Biochemist: The target is a putative FdxN element excision controlling factor protein from Cyanobacteriota, possibly just one domain of it: MAELKDYRCLVEDLLRELHGYDHSSHSDVESQLVFDAEHNHYLLIDVGWEQKQFVYGTIVHIDIKDNKVWIQRNNTEINLAERLVEQGIPKQNIVLGLHSPFMRKASGYAVG

The starting design is a 79-residue minibinder: MSEEERKEREKRWAEQKKEFGELEEAMRPRLKGYSRREIEAVNQKFQKYDRAFEAPNPDQDEVREALRKLEELKRSLRR

A model of the two together, with the target as the first chain:
């Protein structure tokens, strides 16, 4: 079973992988990794200009809190929870924070 | 309402929530090739339909409509 220190490494590696998939050459939008290891907030954000529109948005937001990995936002086609399970994080230590608490009870992951 | 009726309603809700989650996850691979803005729009619809399940005594017409809308959304996505 992975330790909390290992969870940080796994989450960072997953976000680095997702960051590497962004190959857009048609805009000034930049994908940025924001890792706050002190408070365990791990984000992938898009920021910049696309066709005279300012784009600013969180693509992925993962927290590590209460000894669990919380998926707070996922604007990708990747099932992040399944990926984390494949990397060795038990389902009982993953929370689908982006779902309502009531919905989480049916997910097979932790409720909180 | 009797205790048996309450338990059966709660079981039905749990099954409907599970169905909703399964439909959502079945749709995710179909999002390959969509822009991040398009995926965000789909996720906003998921969140909108998810709200039908937030109450402990959800309106069954709203729940059935949310499931129908999610199935319709799934059919609209590219394969």

How does it sit on the target?

Structural biologist: Its first two helices make the contacts. Binder Phe20 and Phe53 rest against target Met103, binder Arg28, Ile39 and Asn43 meet the target stretch from Asn74 to Asn79, and binder Arg36, Arg37 and Glu40 form salt bridges. All structures and binding changes here are computed predictions, not measurements.

Biochemist: Does the binder edit Glu24Leu compromise recognition of the target?

Structural biologist: No, predicted recognition is about the same. In helix 1, Glu24 hydrogen-bonds to target His99, which leucine only grazes. Binder Phe46 picks up contact with that histidine, perhaps compensating. The starting design remains the parent sequence, the best so far, on which each variant is built.

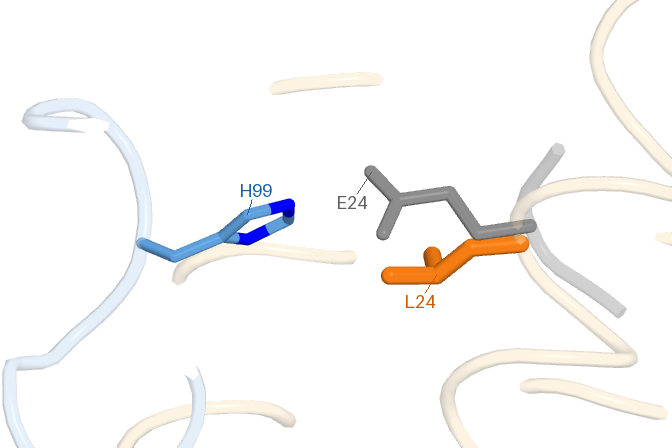
Glu24Leu beside target His99, with the old side chain gray, the new one orange and the target blue. These views use one predicted model apiece and draw its polar contacts as dashes; only those that persist from model to model count as bonds in the text.

Biochemist: Would Lys17Val be a gain or a loss for binding?

Structural biologist: Neither one, as modelled. This helix 1 lysine hydrogen-bonds to the backbone of target Phe102 and touches Met103. Valine gives up the bond and lies against target Met103 and Ala106, while binder Glu40 and Asp50 lose some packing. The edit is not kept.

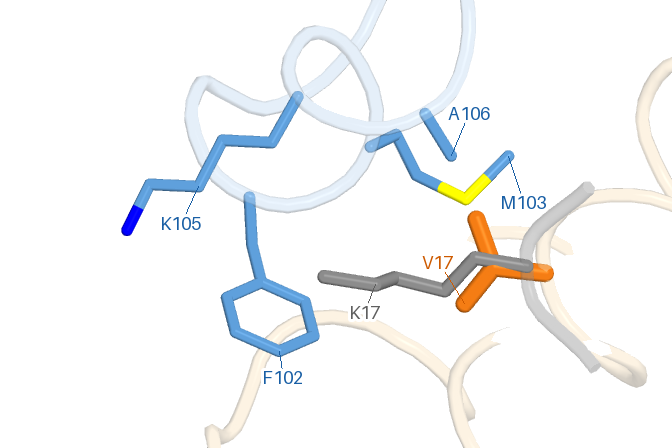
Lys17Val with target Phe102, Met103, Lys105 and Ala106.

Biochemist: Tell me whether Glu25Lys raises, lowers or preserves binding.

Structural biologist: It raises predicted binding. Glu25, in helix 1, only brushes target Asn79, whereas lysine forms a salt bridge with target Glu82. A positive charge probably suits that acidic neighbor better, and Lys25 joins the parent sequence.

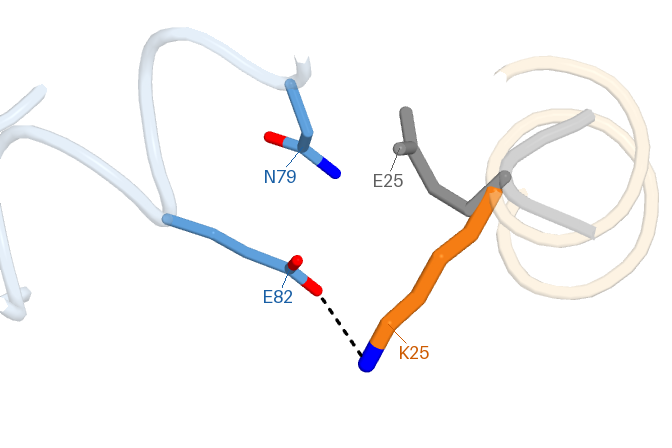
Glu25Lys with target Asn79 and Glu82.

Biochemist: Does Lys69Arg impair recognition?

Structural biologist: No, recognition is expected to hold. Neither side chain makes lasting contact with the target from helix 3. Binder Lys17 loses its packing against target Phe102, at no evident cost, and the parent sequence stands.

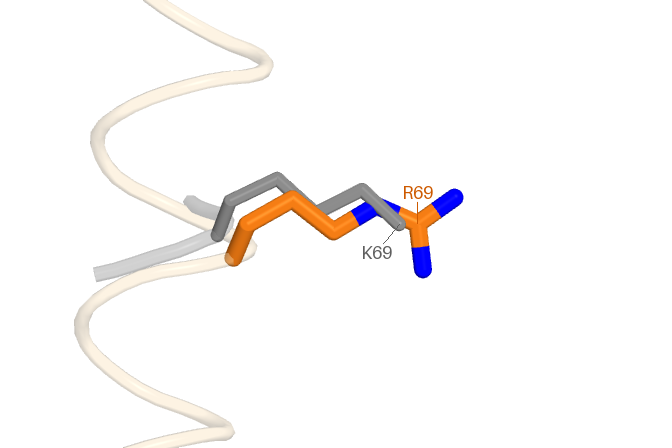
Lys69Arg, with no target residue near enough to draw.

Biochemist: Is Ile39Val a gain or a loss?

Structural biologist: A predicted loss. Both side chains reach from helix 2 to target Asn75 and Thr76, so the contacts alone don't explain it. Valine is one carbon smaller and may fit this loop less snugly. Isoleucine stays.

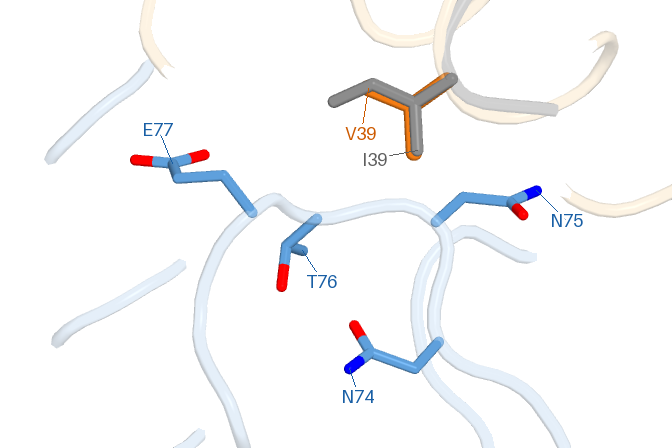
Ile39Val with target Asn74, Asn75, Thr76 and Glu77.

Biochemist: Does Lys17Ala raise, lower or preserve binding?

Structural biologist: It raises it in the prediction. Lysine lies against target Phe102 and Met103; alanine keeps the Phe102 contact, and binder Trp13 now meets that ring too. Since valine brought no gain in the earlier background, small size may matter more than removing the charge. Ala17 is carried forward.

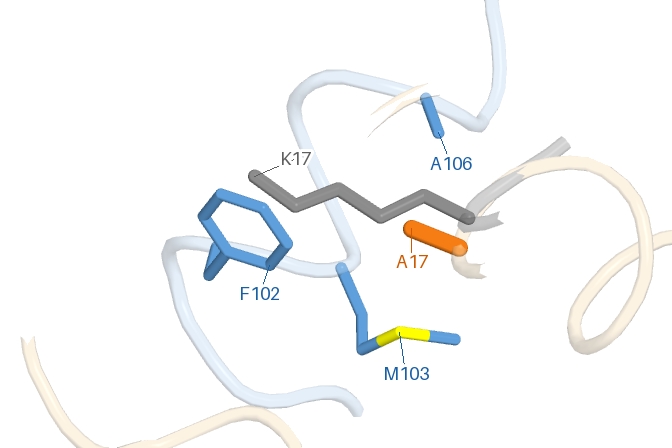
Lys17Ala with target Phe102, Met103 and Ala106.

Biochemist: On this parent sequence, does Glu24Leu compromise recognition?

Structural biologist: No, modelled recognition is again essentially unchanged. Here glutamate and leucine both merely skim target His99. Binder Asp50 gains a hydrogen bond to that histidine and contact with target Met103, without clear benefit, so Glu24 stays.

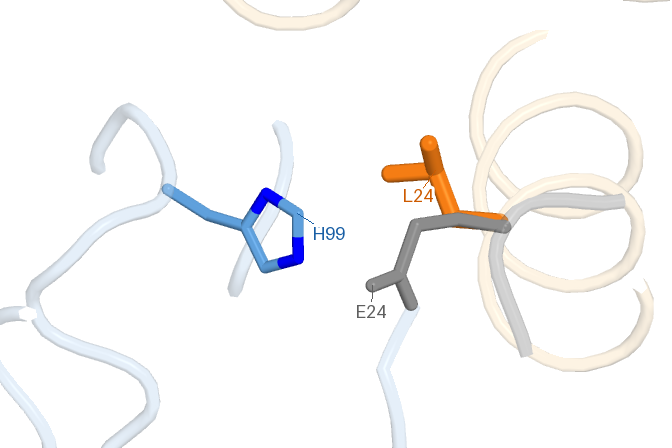
Glu24Leu next to target His99.

Biochemist: Would Phe53Tyr help or hurt binding?

Structural biologist: Neither, by prediction. Either ring on helix 2 sits against target Phe102 and Met103, and the added hydroxyl finds no bonding partner on the target. Target His99 gains contacts with binder Phe20 and Asp50 but loses binder Phe46. Phenylalanine is retained.

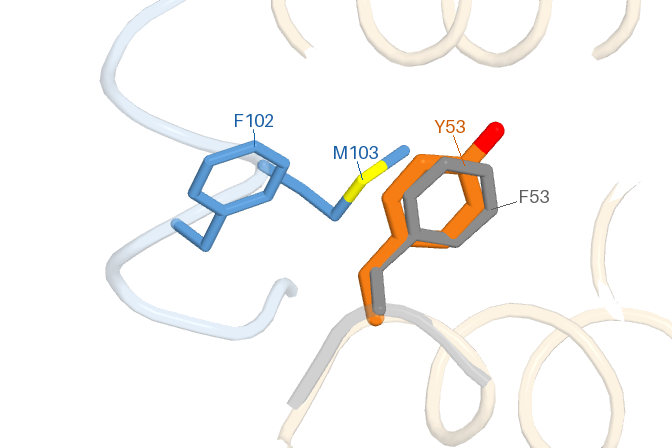
Phe53Tyr with target Phe102 and Met103.

Biochemist: Say whether Asp50Glu strengthens, weakens or preserves binding.

Structural biologist: It strengthens computed binding. In helix 2, Asp50 hydrogen-bonds to the side chain and backbone of target Ser100. Glutamate keeps those bonds, adds one to target His99, and packs against His99 and Met103. The charge is unchanged, so the extra reach probably helps. Elsewhere, binder Lys25 settles against target Glu82, and binder Phe46 leaves the histidine. Glu50 enters the parent sequence.

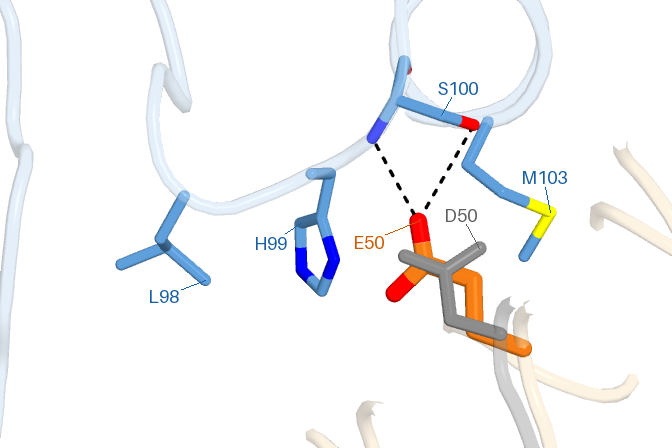
Asp50Glu with target Leu98, His99, Ser100 and Met103.

Biochemist: Does Arg36Glu compromise recognition?

Structural biologist: Yes, predicted recognition suffers badly. From helix 2, Arg36 forms a salt bridge with target Asp46, hydrogen-bonds to Ser31 and leans on Ile59. Glutamate keeps the Ile59 contact but puts a negative charge beside Asp46, which probably repels it. Binder Arg37 also loses its salt bridge to the target's Glu50, and binder Lys25 its packing against target Glu82. Arginine stays.

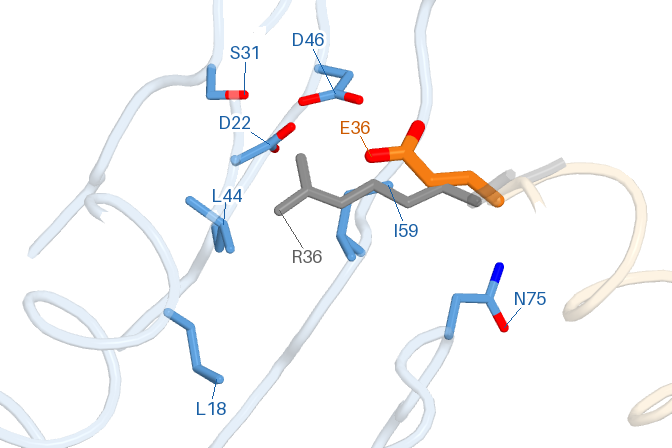
Arg36Glu with target residues including Asp22, Ser31, Asp46 and Ile59.

Biochemist: Would Trp13Tyr be a gain or a loss?

Structural biologist: Neither one is predicted. In the current parent sequence, this helix 1 tryptophan only grazes target Phe102, and tyrosine does likewise. Binder Glu54 gains contact with target Ser100, but the edit is not adopted.

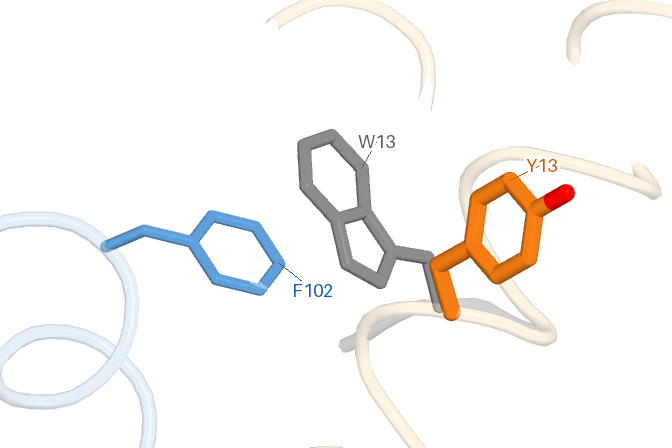
Trp13Tyr beside target Phe102.

Biochemist: Does Gly21Leu raise, lower or preserve binding?

Structural biologist: It raises modelled binding. Glycine offers the target no stable contact from helix 1, while leucine reaches target His99, Met103, Ala106 and Ser107, apparently filling unused space with a nonpolar side chain. Binder Arg36 and Glu40 also gain backbone hydrogen bonds with target Asn75, though Glu40 stops packing against it. Leu21 is kept.

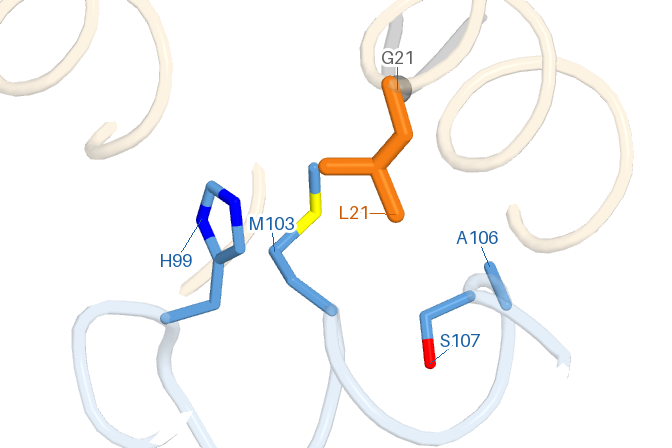
Gly21Leu with target His99, Met103, Ala106 and Ser107.

Biochemist: Does Arg51Ala weaken recognition?

Structural biologist: No, computed recognition hardly moves. Neither residue engages the target from this helix 2 position. Binder Glu50 loses its bond to the backbone of target Ser100, with no apparent penalty. The parent sequence is unchanged.

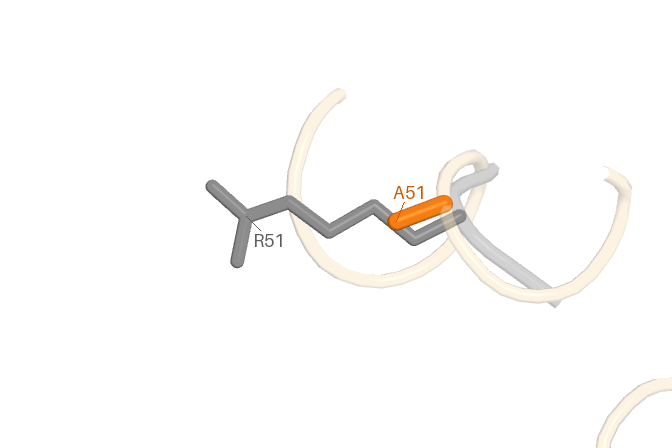
Arg51Ala, with no target residue close enough to show.

Biochemist: Is Met27Ile a gain or a loss?

Structural biologist: Neither, in the prediction. Both residues, in helix 1, lack a lasting target contact. Binder Glu24 gains a hydrogen bond to target His99, while binder Ala17 loses touch with target Phe102. Methionine stays.

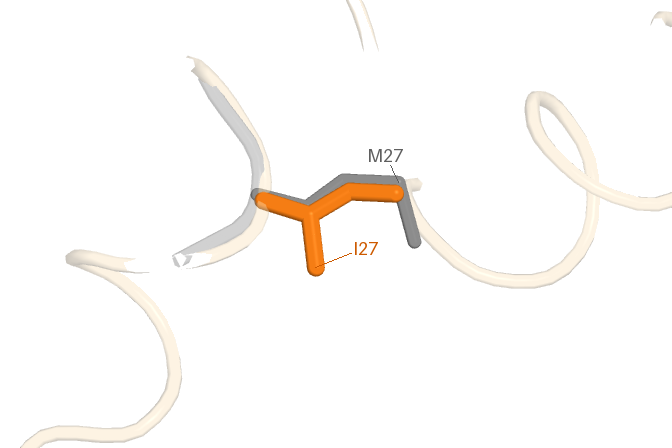
Met27Ile, with no target residue within drawing range.

Biochemist: Tell me whether Phe53Val raises, lowers or preserves binding.

Structural biologist: It is expected to preserve it. Valine holds on to target Met103 but not Phe102. Binder Glu54 gains contact with Met103, while binder Arg36 and Glu50 lose bonds to the target backbone. Together with the tyrosine variant, this suggests that a ring is accepted here but not required. The parent sequence keeps Phe53.

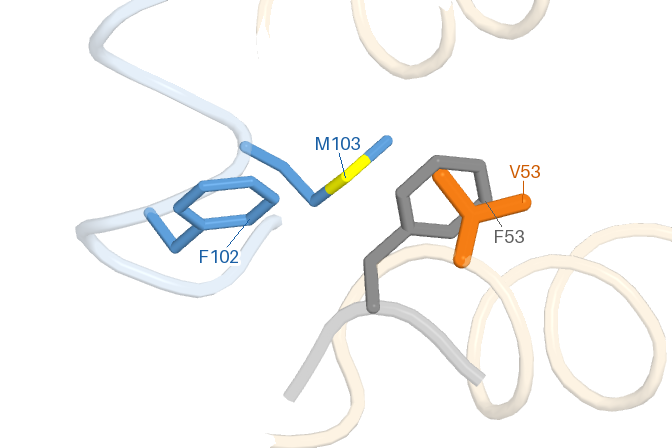
Phe53Val with target Phe102 and Met103.

Biochemist: Does Glu40Asp compromise recognition?

Structural biologist: No, predicted recognition is much the same. Either acid on helix 2 forms a salt bridge with target Arg73 and bonds through its own backbone to target Asn75. The shorter side chain seems to reach well enough, but offers no advantage, so Glu40 remains.

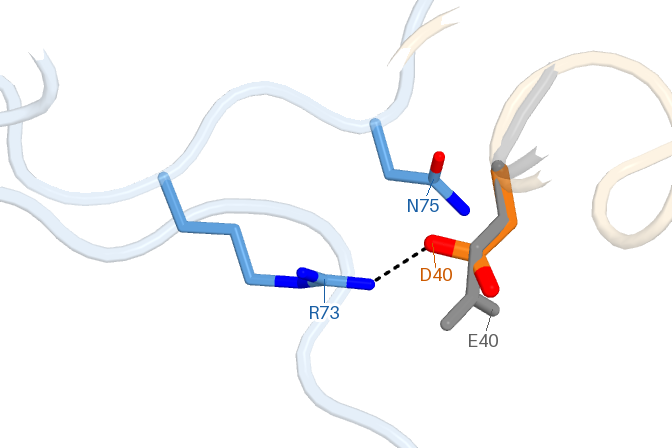
Glu40Asp with target Arg73 and Asn75.

Biochemist: Would Trp13Phe help or hurt?

Structural biologist: Neither, as computed. Like tryptophan and tyrosine, phenylalanine makes only glancing contact with target Phe102, so the choice of ring seems unimportant. Binder Glu50 loses its bond to the backbone of target Ser100. Trp13 is retained.

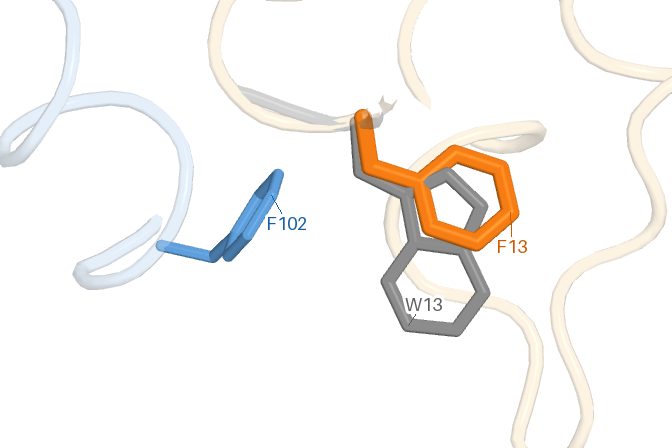
Trp13Phe beside target Phe102.

Biochemist: Does Leu21Gln raise, lower or preserve binding?

Structural biologist: It lowers predicted binding. Glutamine still touches target Met103 and Ser107 and hydrogen-bonds to their backbones, but gives up leucine's contacts with His99 and Ala106. Among other shifts, binder Arg36 trades its bonds with target Asn75 for one to Ser31. Since leucine beats both glycine and glutamine, this site appears to reward nonpolar bulk. Leucine stays.

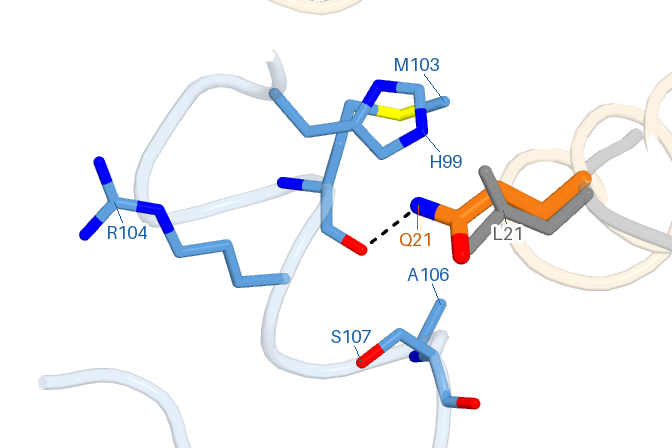
Leu21Gln with target His99, Met103, Arg104, Ala106 and Ser107.

Biochemist: Which design comes out best overall?

Structural biologist: The one carrying Lys17Ala + Gly21Leu + Glu25Lys + Asp50Glu. It is predicted to bind far better than the start, and its interface is modelled with confidence. Its sequence is: MSEEERKEREKRWAEQAKEFLELEKAMRPRLKGYSRREIEAVNQKFQKYERAFEAPNPDQDEVREALRKLEELKRSLRR

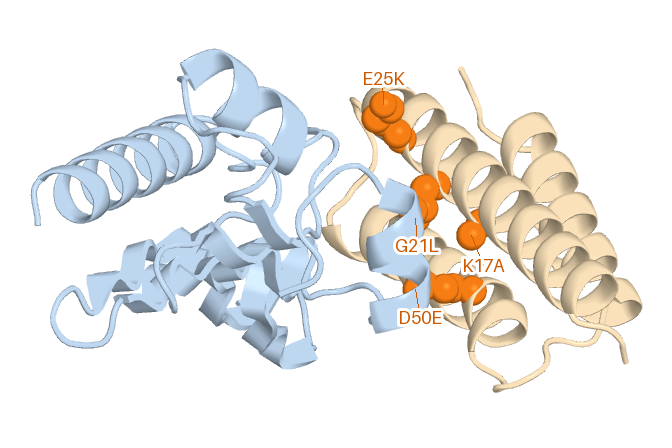
The whole final complex, with the target pale blue, the binder pale orange and the side chains that differ from the start as orange spheres.

Biochemist: What does this target want from a binder?

Structural biologist: Around target His99, Phe102 and Met103, the predictions favor a largely nonpolar binder face: a small alanine at 17, Phe20, leucine at 21 and a hydrophobic residue at 53, aromatic or not. Beside them, glutamate at binder position 50 reaches both target His99 and Ser100.

Along target Asn74 to Asn79, the modelled interface rests on hydrogen bonds from binder Arg28 and Asn43 and packing by Leu31, none of which is varied here, together with Ile39. The predictions also favor complementary charges: binder Lys25 facing target Glu82, binder Arg36 near target Asp46, and either acid at binder position 40 facing target Arg73.

The edits at binder positions 13, 24, 27, 51 and 69 make little predicted difference. What the predictions argue against is trimming Ile39 to valine, putting glycine or polar glutamine at 21 and, above all, placing a negative charge at 36.